# Mutating a nanobody against a tail fiber assembly protein

The starting design is a nanobody modeled against the tail fiber assembly protein of the Enterobacter cloacae complex.

Target sequence: MSDEYAIIRDGVVVNRIKYDGVSDYAVDDDATLEPCDESVLIGYFYKDGVFSSPPSVKISSEEMISLNSAEKEFRIEQAKAKIMVPQTKLLLGRDVSDAEKDYLNKWIDYIDKVQSLDVTESMVWPPIPE

Starting nanobody: QVQLQESGGGLVQPGGSLRLSCAASGDLFNLKLMGWYRQSPGKQRELVATIFRPGITYHVYSVKGRFTISRENAKNAWYLQMNSLKPEDTGVYYCHAEFYDGSNSWGQGTQVTVSS

This is the structural model for those sequences.
Amino acid sequence: MSDEYAIIRDGVVVNRIKYDGVSDYAVDDDATLEPCDESVLIGYFYKDGVFSSPPSVKISSEEMISLNSAEKEFRIEQAKAKIMVPQTKLLLGRDVSDAEKDYLNKWIDYIDKVQSLDVTESMVWPPIPE
Amino acid sequence: QVQLQESGGGLVQPGGSLRLSCAASGDLFNLKLMGWYRQSPGKQRELVATIFRPGITYHVYSVKGRFTISRENAKNAWYLQMNSLKPEDTGVYYCHAEFYDGSNSWGQGTQVTVSS
């Protein structure tokens, strides 16, 4: 018995909710509610009782490694940009608040996680710090 | 929570050209790829072209050489240049984004009609 449901509009999953299947739950006139499991993501197709991910191009292992390498470099570059202003404050001798220290530590931890990833493996990218 | 908005569709004669645009809003940090899909009347939505974040592109055989996917990073915008249009290219064209967490976003679609 599933307690997760997909909200579907025009054959596409637009949201996921927890729902008991029996309580009243109102959806928009152009939407339906279908039971699902955690593998069903927002943006998936739904037709005739079947959820599916949108079809995508298949890529070679060599292409995958190239894409992962570029993504790793991108994420490290973006994280460095996030720390640049607080880092500059420290270099100039300005006070850095406890909130700025926490921000720096979270992004530095993120950089360490990303740097340790092996781009030749199938991997899950770390979530960005909040 | 990324929102996509297509534009540039319309009515065009065979052999003509159109340029579709897709504007993205929201957090694109986790973006893996953007794509264009189309849906012809009575058919399922099909992939037309894909561009990955580093700029690698793929086009399906039926449009290769005629359509070009591209991007403008400064504007968070993606494009589909469609040349040498044929009646069989008629359909609703959807902008699509796939993210590294596996989630997907779709635009609402823009109509392209290729007719004499």

CDR1 and CDR2 lie against a helical stretch including target Leu67, Glu71 and Arg75, and CDR2 also covers target Val57 in a loop. CDR3 reaches target Trp125 and Ile42, while framework residues rest on target Phe45, Pro54 and Pro55.

All structures and binding effects here are computed, and none has been checked by experiment. Numbering is sequential along each chain, and residues belong to the nanobody unless marked as the target's. Each design is compared with the template, the best design so far.

## Design 1

Problem: What do Y58L in CDR2 and N104D in CDR3 do?

Solution: They are predicted to diminish binding greatly, leaving no reliable pose. In the template, Tyr58 rests on target Val57, and Asn104 forms a backbone hydrogen bond with target Ile42. Losing the ring or adding a negative charge could be responsible.

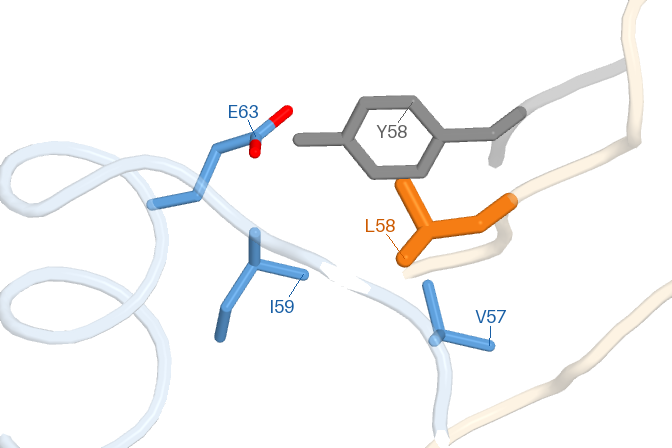
Y58L beside target Val57, Ile59 and Glu63, with the old side chain gray, the new one orange and target residues blue. Here and below, any dashes link polar atoms that lie close in one sampled model; a bond that most other predictions lack is treated as absent in the text.

## Design 2

Problem: How does CDR3 respond to Y100R and N104R?

Solution: Predicted binding falls sharply, and the nanobody cannot be placed with confidence. Tyr100 lies against target Glu71 and Trp125, and Asn104 against target Gly43 and Pro54. Arginine could pair with the glutamate, but may replace an aromatic face poorly.

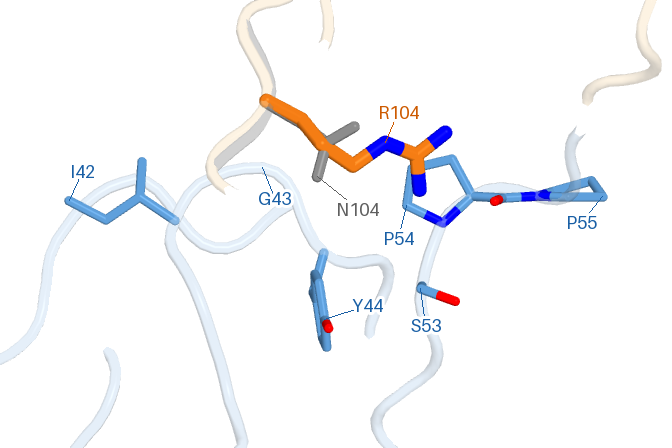
N104R overlaid on the template's pose, near target Ile42, Gly43 and Pro54.

## Design 3

Problem: What follows from F29Y in CDR1 with Y58H?

Solution: Binding is predicted to stay about the same, so neither mutation is kept. Tyr29 preserves the contacts with target Gln78 and Ile128. His58 still covers target Val57, adding packing on target Ile59 and a hydrogen bond to target Glu63. Extra contacts need not bring a net gain.

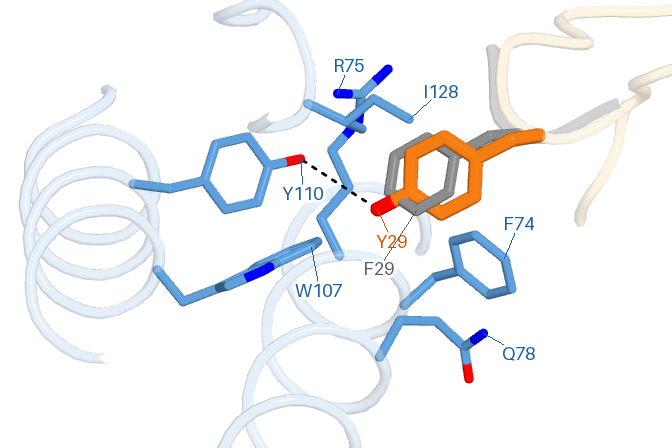
F29Y near target Phe74, Gln78 and Ile128.

## Design 4

Problem: What is the effect of Y58D with N104T?

Solution: A large loss of binding is predicted, with no dependable pose. Aspartate puts a charge where tyrosine covered hydrophobic target Val57, near acidic target Glu63. That looks unfavorable, although branched Thr104 might also disturb the backbone bond to target Ile42.

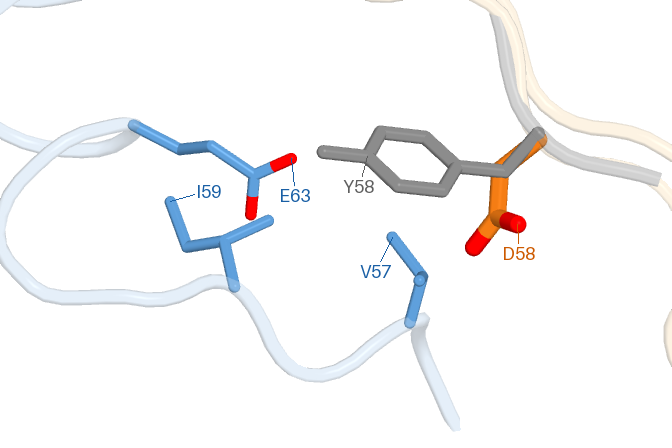
Y58D overlaid on the template's pose, near target Val57, Ile59 and Glu63.

## Design 5

Problem: How do P54V and I56R in CDR2 fare?

Solution: They are predicted to boost binding, and this design becomes the template. Pro54 touched target Leu67 and Ala70, whereas Val54 meets target Ala70 and Glu71. Arg56 retains isoleucine's contact with target Leu67 and hydrogen bonds to target Ser66, as suits a long chain with a polar tip.

Elsewhere, Tyr100 gains a hydrogen bond to target Glu71, Asn30 loses its bond to target Arg75, and Leu47 replaces Thr50 against target Val57. Neither mutation can be credited alone.

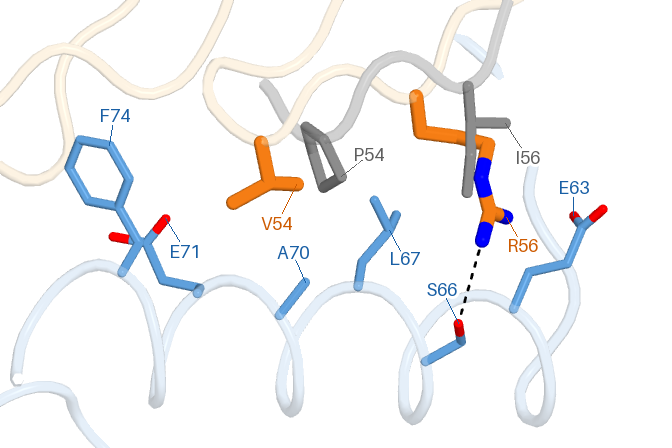
P54V and I56R along target Ser66, Leu67, Ala70 and Glu71.

## Design 6

Problem: What happens with R56S and Y58F?

Solution: This pair is predicted to diminish binding. Short Ser56 gives up the hydrogen bond to target Ser66 and only grazes target Leu67. Phe58 keeps target Val57 and Ile59 and extends to target Glu63 and Leu67, but that apparently does not compensate.

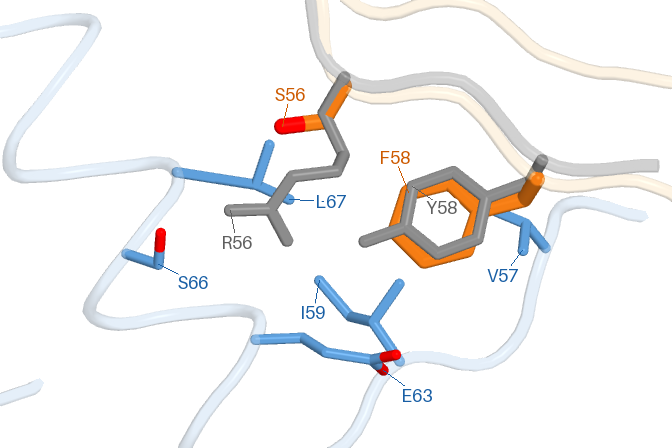
Y58F and R56S near target Val57, Ser66 and Leu67.

## Design 7

Problem: What do Y100R and N104R do on the current template?

Solution: Again they are predicted to diminish binding severely, and no trustworthy pose emerges. Replacing Tyr100 now removes its hydrogen bond to target Glu71 as well as its ring against target Trp125, though Arg104 may share the blame.

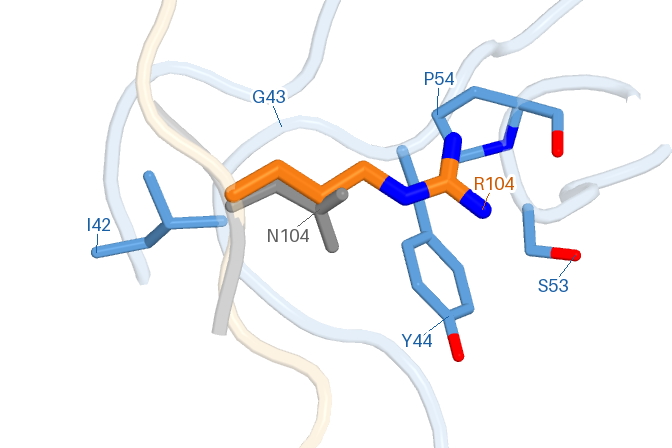
N104R overlaid on the template's pose, near target Ile42, Tyr44 and Pro54.

## Design 8

Problem: What comes of T50W in CDR2 with N104W?

Solution: Modeled binding drops steeply. Thr50 only brushed target Val57, whereas Trp50 covers target Ser56, Val57 and Ile59. Position 104 moves from target Pro54 to target Ile42 and Gly43. However, Phe52 loses target Val57 and Trp106 stops packing against target Gly43, suggesting that the bulky rings displace useful neighbors.

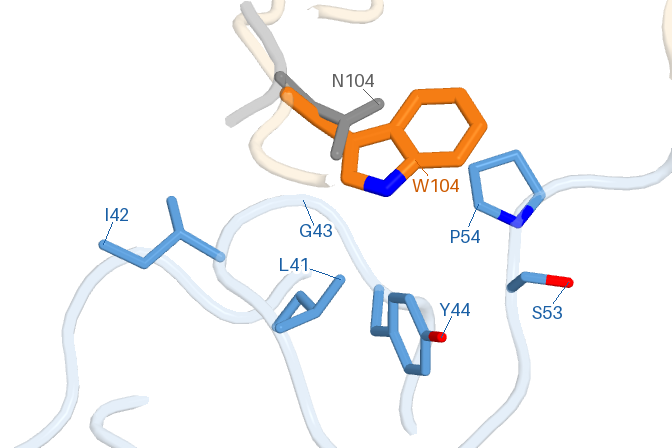
N104W near target Ile42, Gly43 and Pro54.

## Design 9

Problem: How do R53K in CDR2 and G102F in CDR3 perform?

Solution: Much weaker binding is expected, and the pose is uncertain. Arg53 forms a salt bridge with target Glu71 and leans on target Phe74. Lysine keeps the charge but lacks the flat guanidinium group. Alternatively, phenylalanine may not fit where Gly102 skims target Leu41.

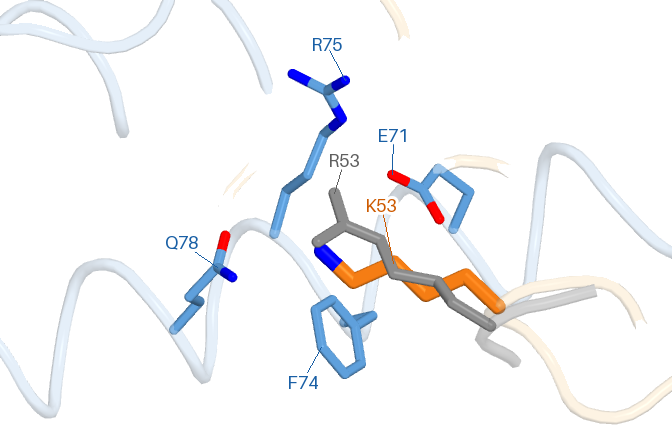
R53K overlaid on the template's pose, near target Glu71, Phe74 and Arg75.

## Design 10

Problem: What results from F29L with F52R in CDR2?

Solution: The mutations are predicted to diminish binding greatly, with no settled pose. Phe52 covers target Val57 and Leu67, a hydrophobic patch probably ill suited to arginine. Leu29 also removes the ring lying against target Gln78, Lys82 and Ile128.

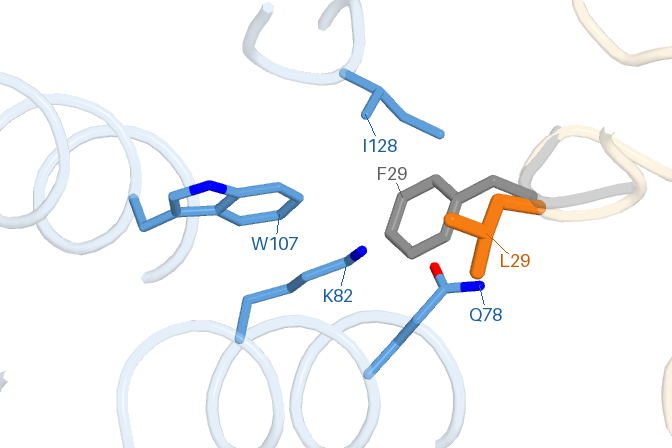
F29L overlaid on the template's pose, near target Gln78, Lys82 and Ile128.

## Design 11

Problem: What about F29S and F52G at the same positions?

Solution: Predicted binding is again far weaker, and placement is unreliable. Glycine leaves no side chain to cover target Val57 and Leu67, while serine offers little to target Ile128. Lost hydrophobic packing is a plausible cause.

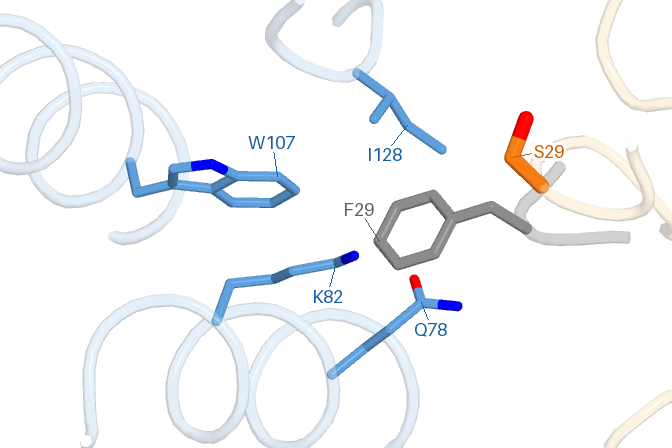
F29S overlaid on the template's pose, near target Gln78, Lys82 and Ile128.

## Design 12

Problem: How does F29Y behave alongside T50L?

Solution: Computed binding is essentially unchanged, and the template stays. Tyr29 keeps phenylalanine's contacts. Leu50 packs against target Val57 more fully than threonine did, but Phe52 loses that contact, so the exchange may cancel out.

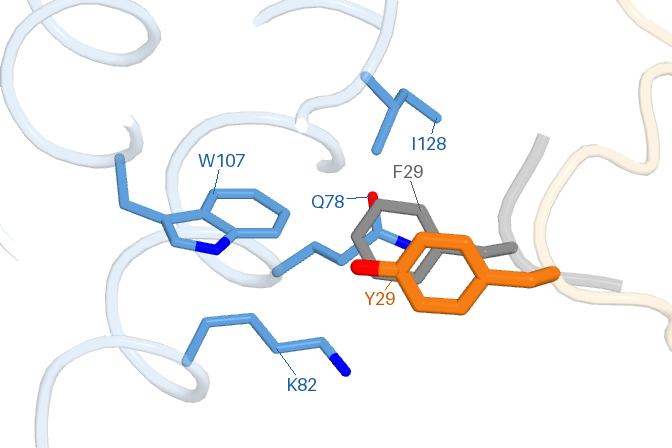
F29Y near target Gln78, Lys82 and Ile128.

## Design 13

Problem: What do V54L and Y100P produce?

Solution: Together they are predicted to diminish binding sharply, without a credible pose. Proline cannot reproduce Tyr100's contacts with target Glu71 and Trp125, and it may bend CDR3. Leucine's extra bulk beside target Ala70 cannot be judged separately.

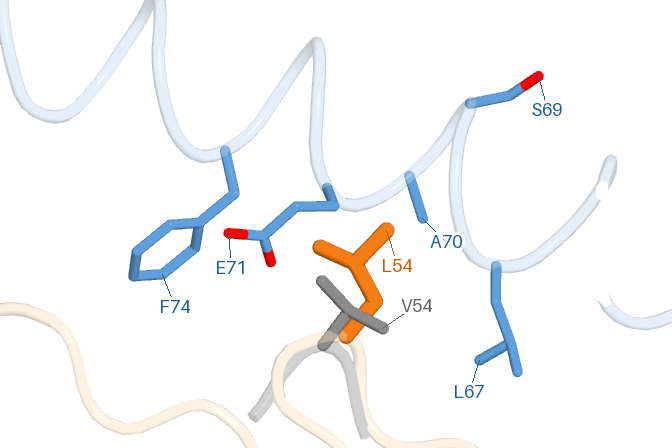
V54L overlaid on the template's pose, near target Ala70, Glu71 and Phe74.

## Design 14

Problem: How does R56Y fare with N104R?

Solution: Predicted binding declines. Tyr56 lies against target Ile59, Glu63 and Leu67 but lacks the bond to target Ser66. Arg104 keeps target Pro54 and adds target Tyr44. The nanobody shifts, and framework Trp106 loses its hydrogen bond to target Gly43 and its packing on target Phe45, which may outweigh the gains.

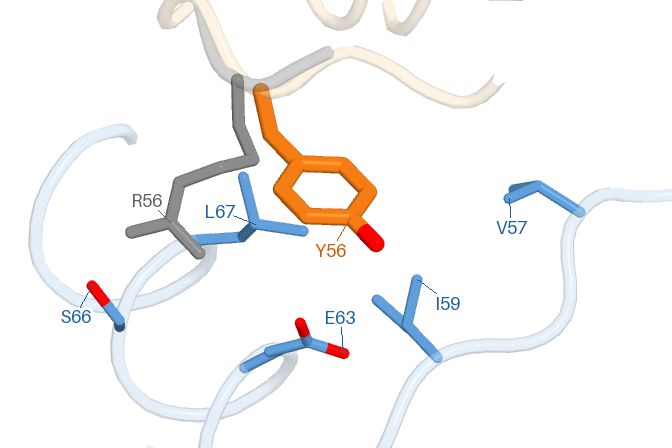
R56Y near target Ile59, Glu63, Ser66 and Leu67.

## Design 15

Problem: What follows from N30Y in CDR1 with R53E?

Solution: A steep fall in binding is predicted, and the pose is unresolved. Glu53 would face target Glu71 with a like charge, probably turning a salt bridge into repulsion. Tyr30 also adds bulk where asparagine touched target Ile128.

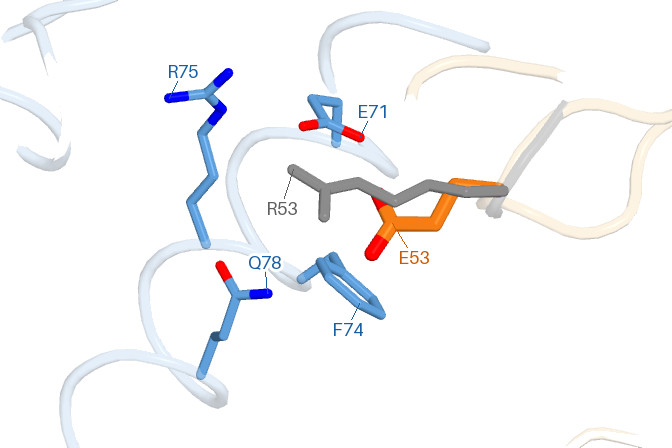
R53E overlaid on the template's pose, near target Glu71, Phe74 and Arg75.

## Design 16

Problem: What is the effect of V54K with Y100W?

Solution: Binding is predicted to hold roughly level, so neither is carried forward. Trp100 preserves tyrosine's hydrogen bond to target Glu71 and its packing on target Trp125. Lys54 keeps target Ala70 but loses target Glu71. Arg56 leaves target Ser66 and Leu67, perhaps offset by new CDR1 contacts with target Phe74 and Arg75.

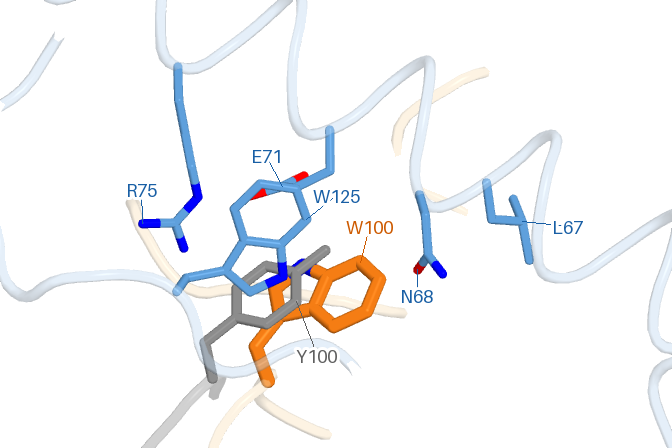
Y100W near target Glu71, Arg75 and Trp125.

## Design 17

Problem: What happens with F29V and, in CDR3, H96S?

Solution: The pair is predicted to boost binding, and both are kept. Val29 retains target Ile128 while releasing target Gln78 and Lys82. His96 only grazed target Pro54, and Ser96 makes no consistent target contact. These contacts do not explain the gain.

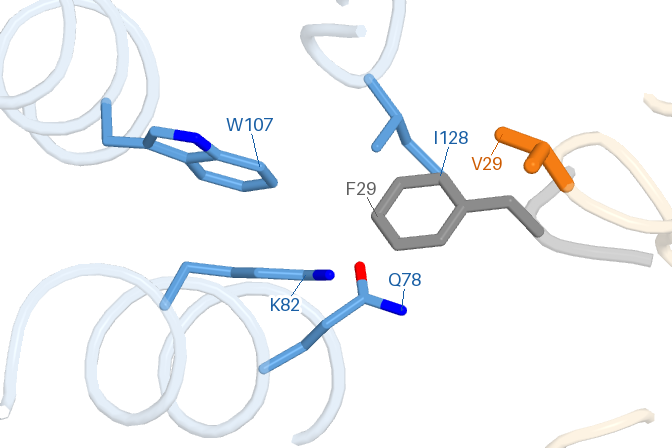
F29V near target Gln78, Lys82 and Ile128.

## What this target wants from a binder

The best design overall is Design 17, carrying F29V, P54V, I56R and H96S. It is predicted to bind far better than the starting nanobody, with a confidently modeled interface.

Final sequence: QVQLQESGGGLVQPGGSLRLSCAASGDLVNLKLMGWYRQSPGKQRELVATIFRVGRTYHVYSVKGRFTISRENAKNAWYLQMNSLKPEDTGVYYCSAEFYDGSNSWGQGTQVTVSS

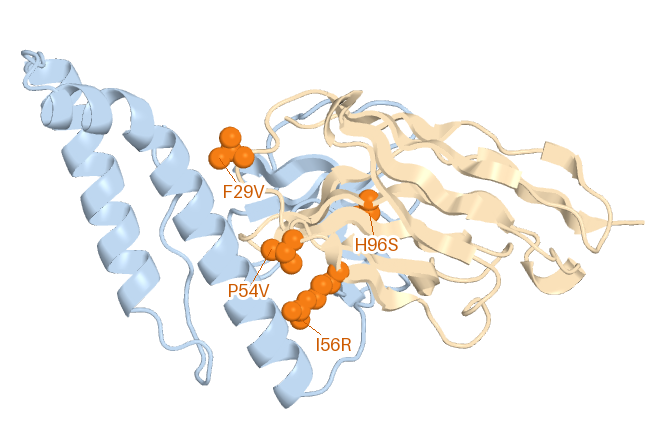
The final complex, with the target pale blue, the nanobody pale orange and the side chains from F29V, P54V, I56R and H96S as orange spheres.

Along the target helix, the predictions favor Arg53 pairing with target Glu71, Val54 against target Ala70, and Arg56 reaching target Ser66 and Leu67. They favor rings at positions 52 and 58 over target Val57, and a hydrogen-bonding aromatic, tyrosine or tryptophan, at 100 beside target Glu71 and Trp125. Position 29 accepts valine or an aromatic against target Ile128, with valine favored in combination with Ser96.

Tyr37, Asn104 and Trp106 complete the interface through hydrogen bonds to the backbones of target Pro55, Ile42 and Gly43, respectively.

The predictions discourage replacing Asn104 or Arg53, removing the rings at 52, 58 or 100, and crowding position 50 with tryptophan. Because every mutation came with a partner, these preferences for individual positions remain inferences.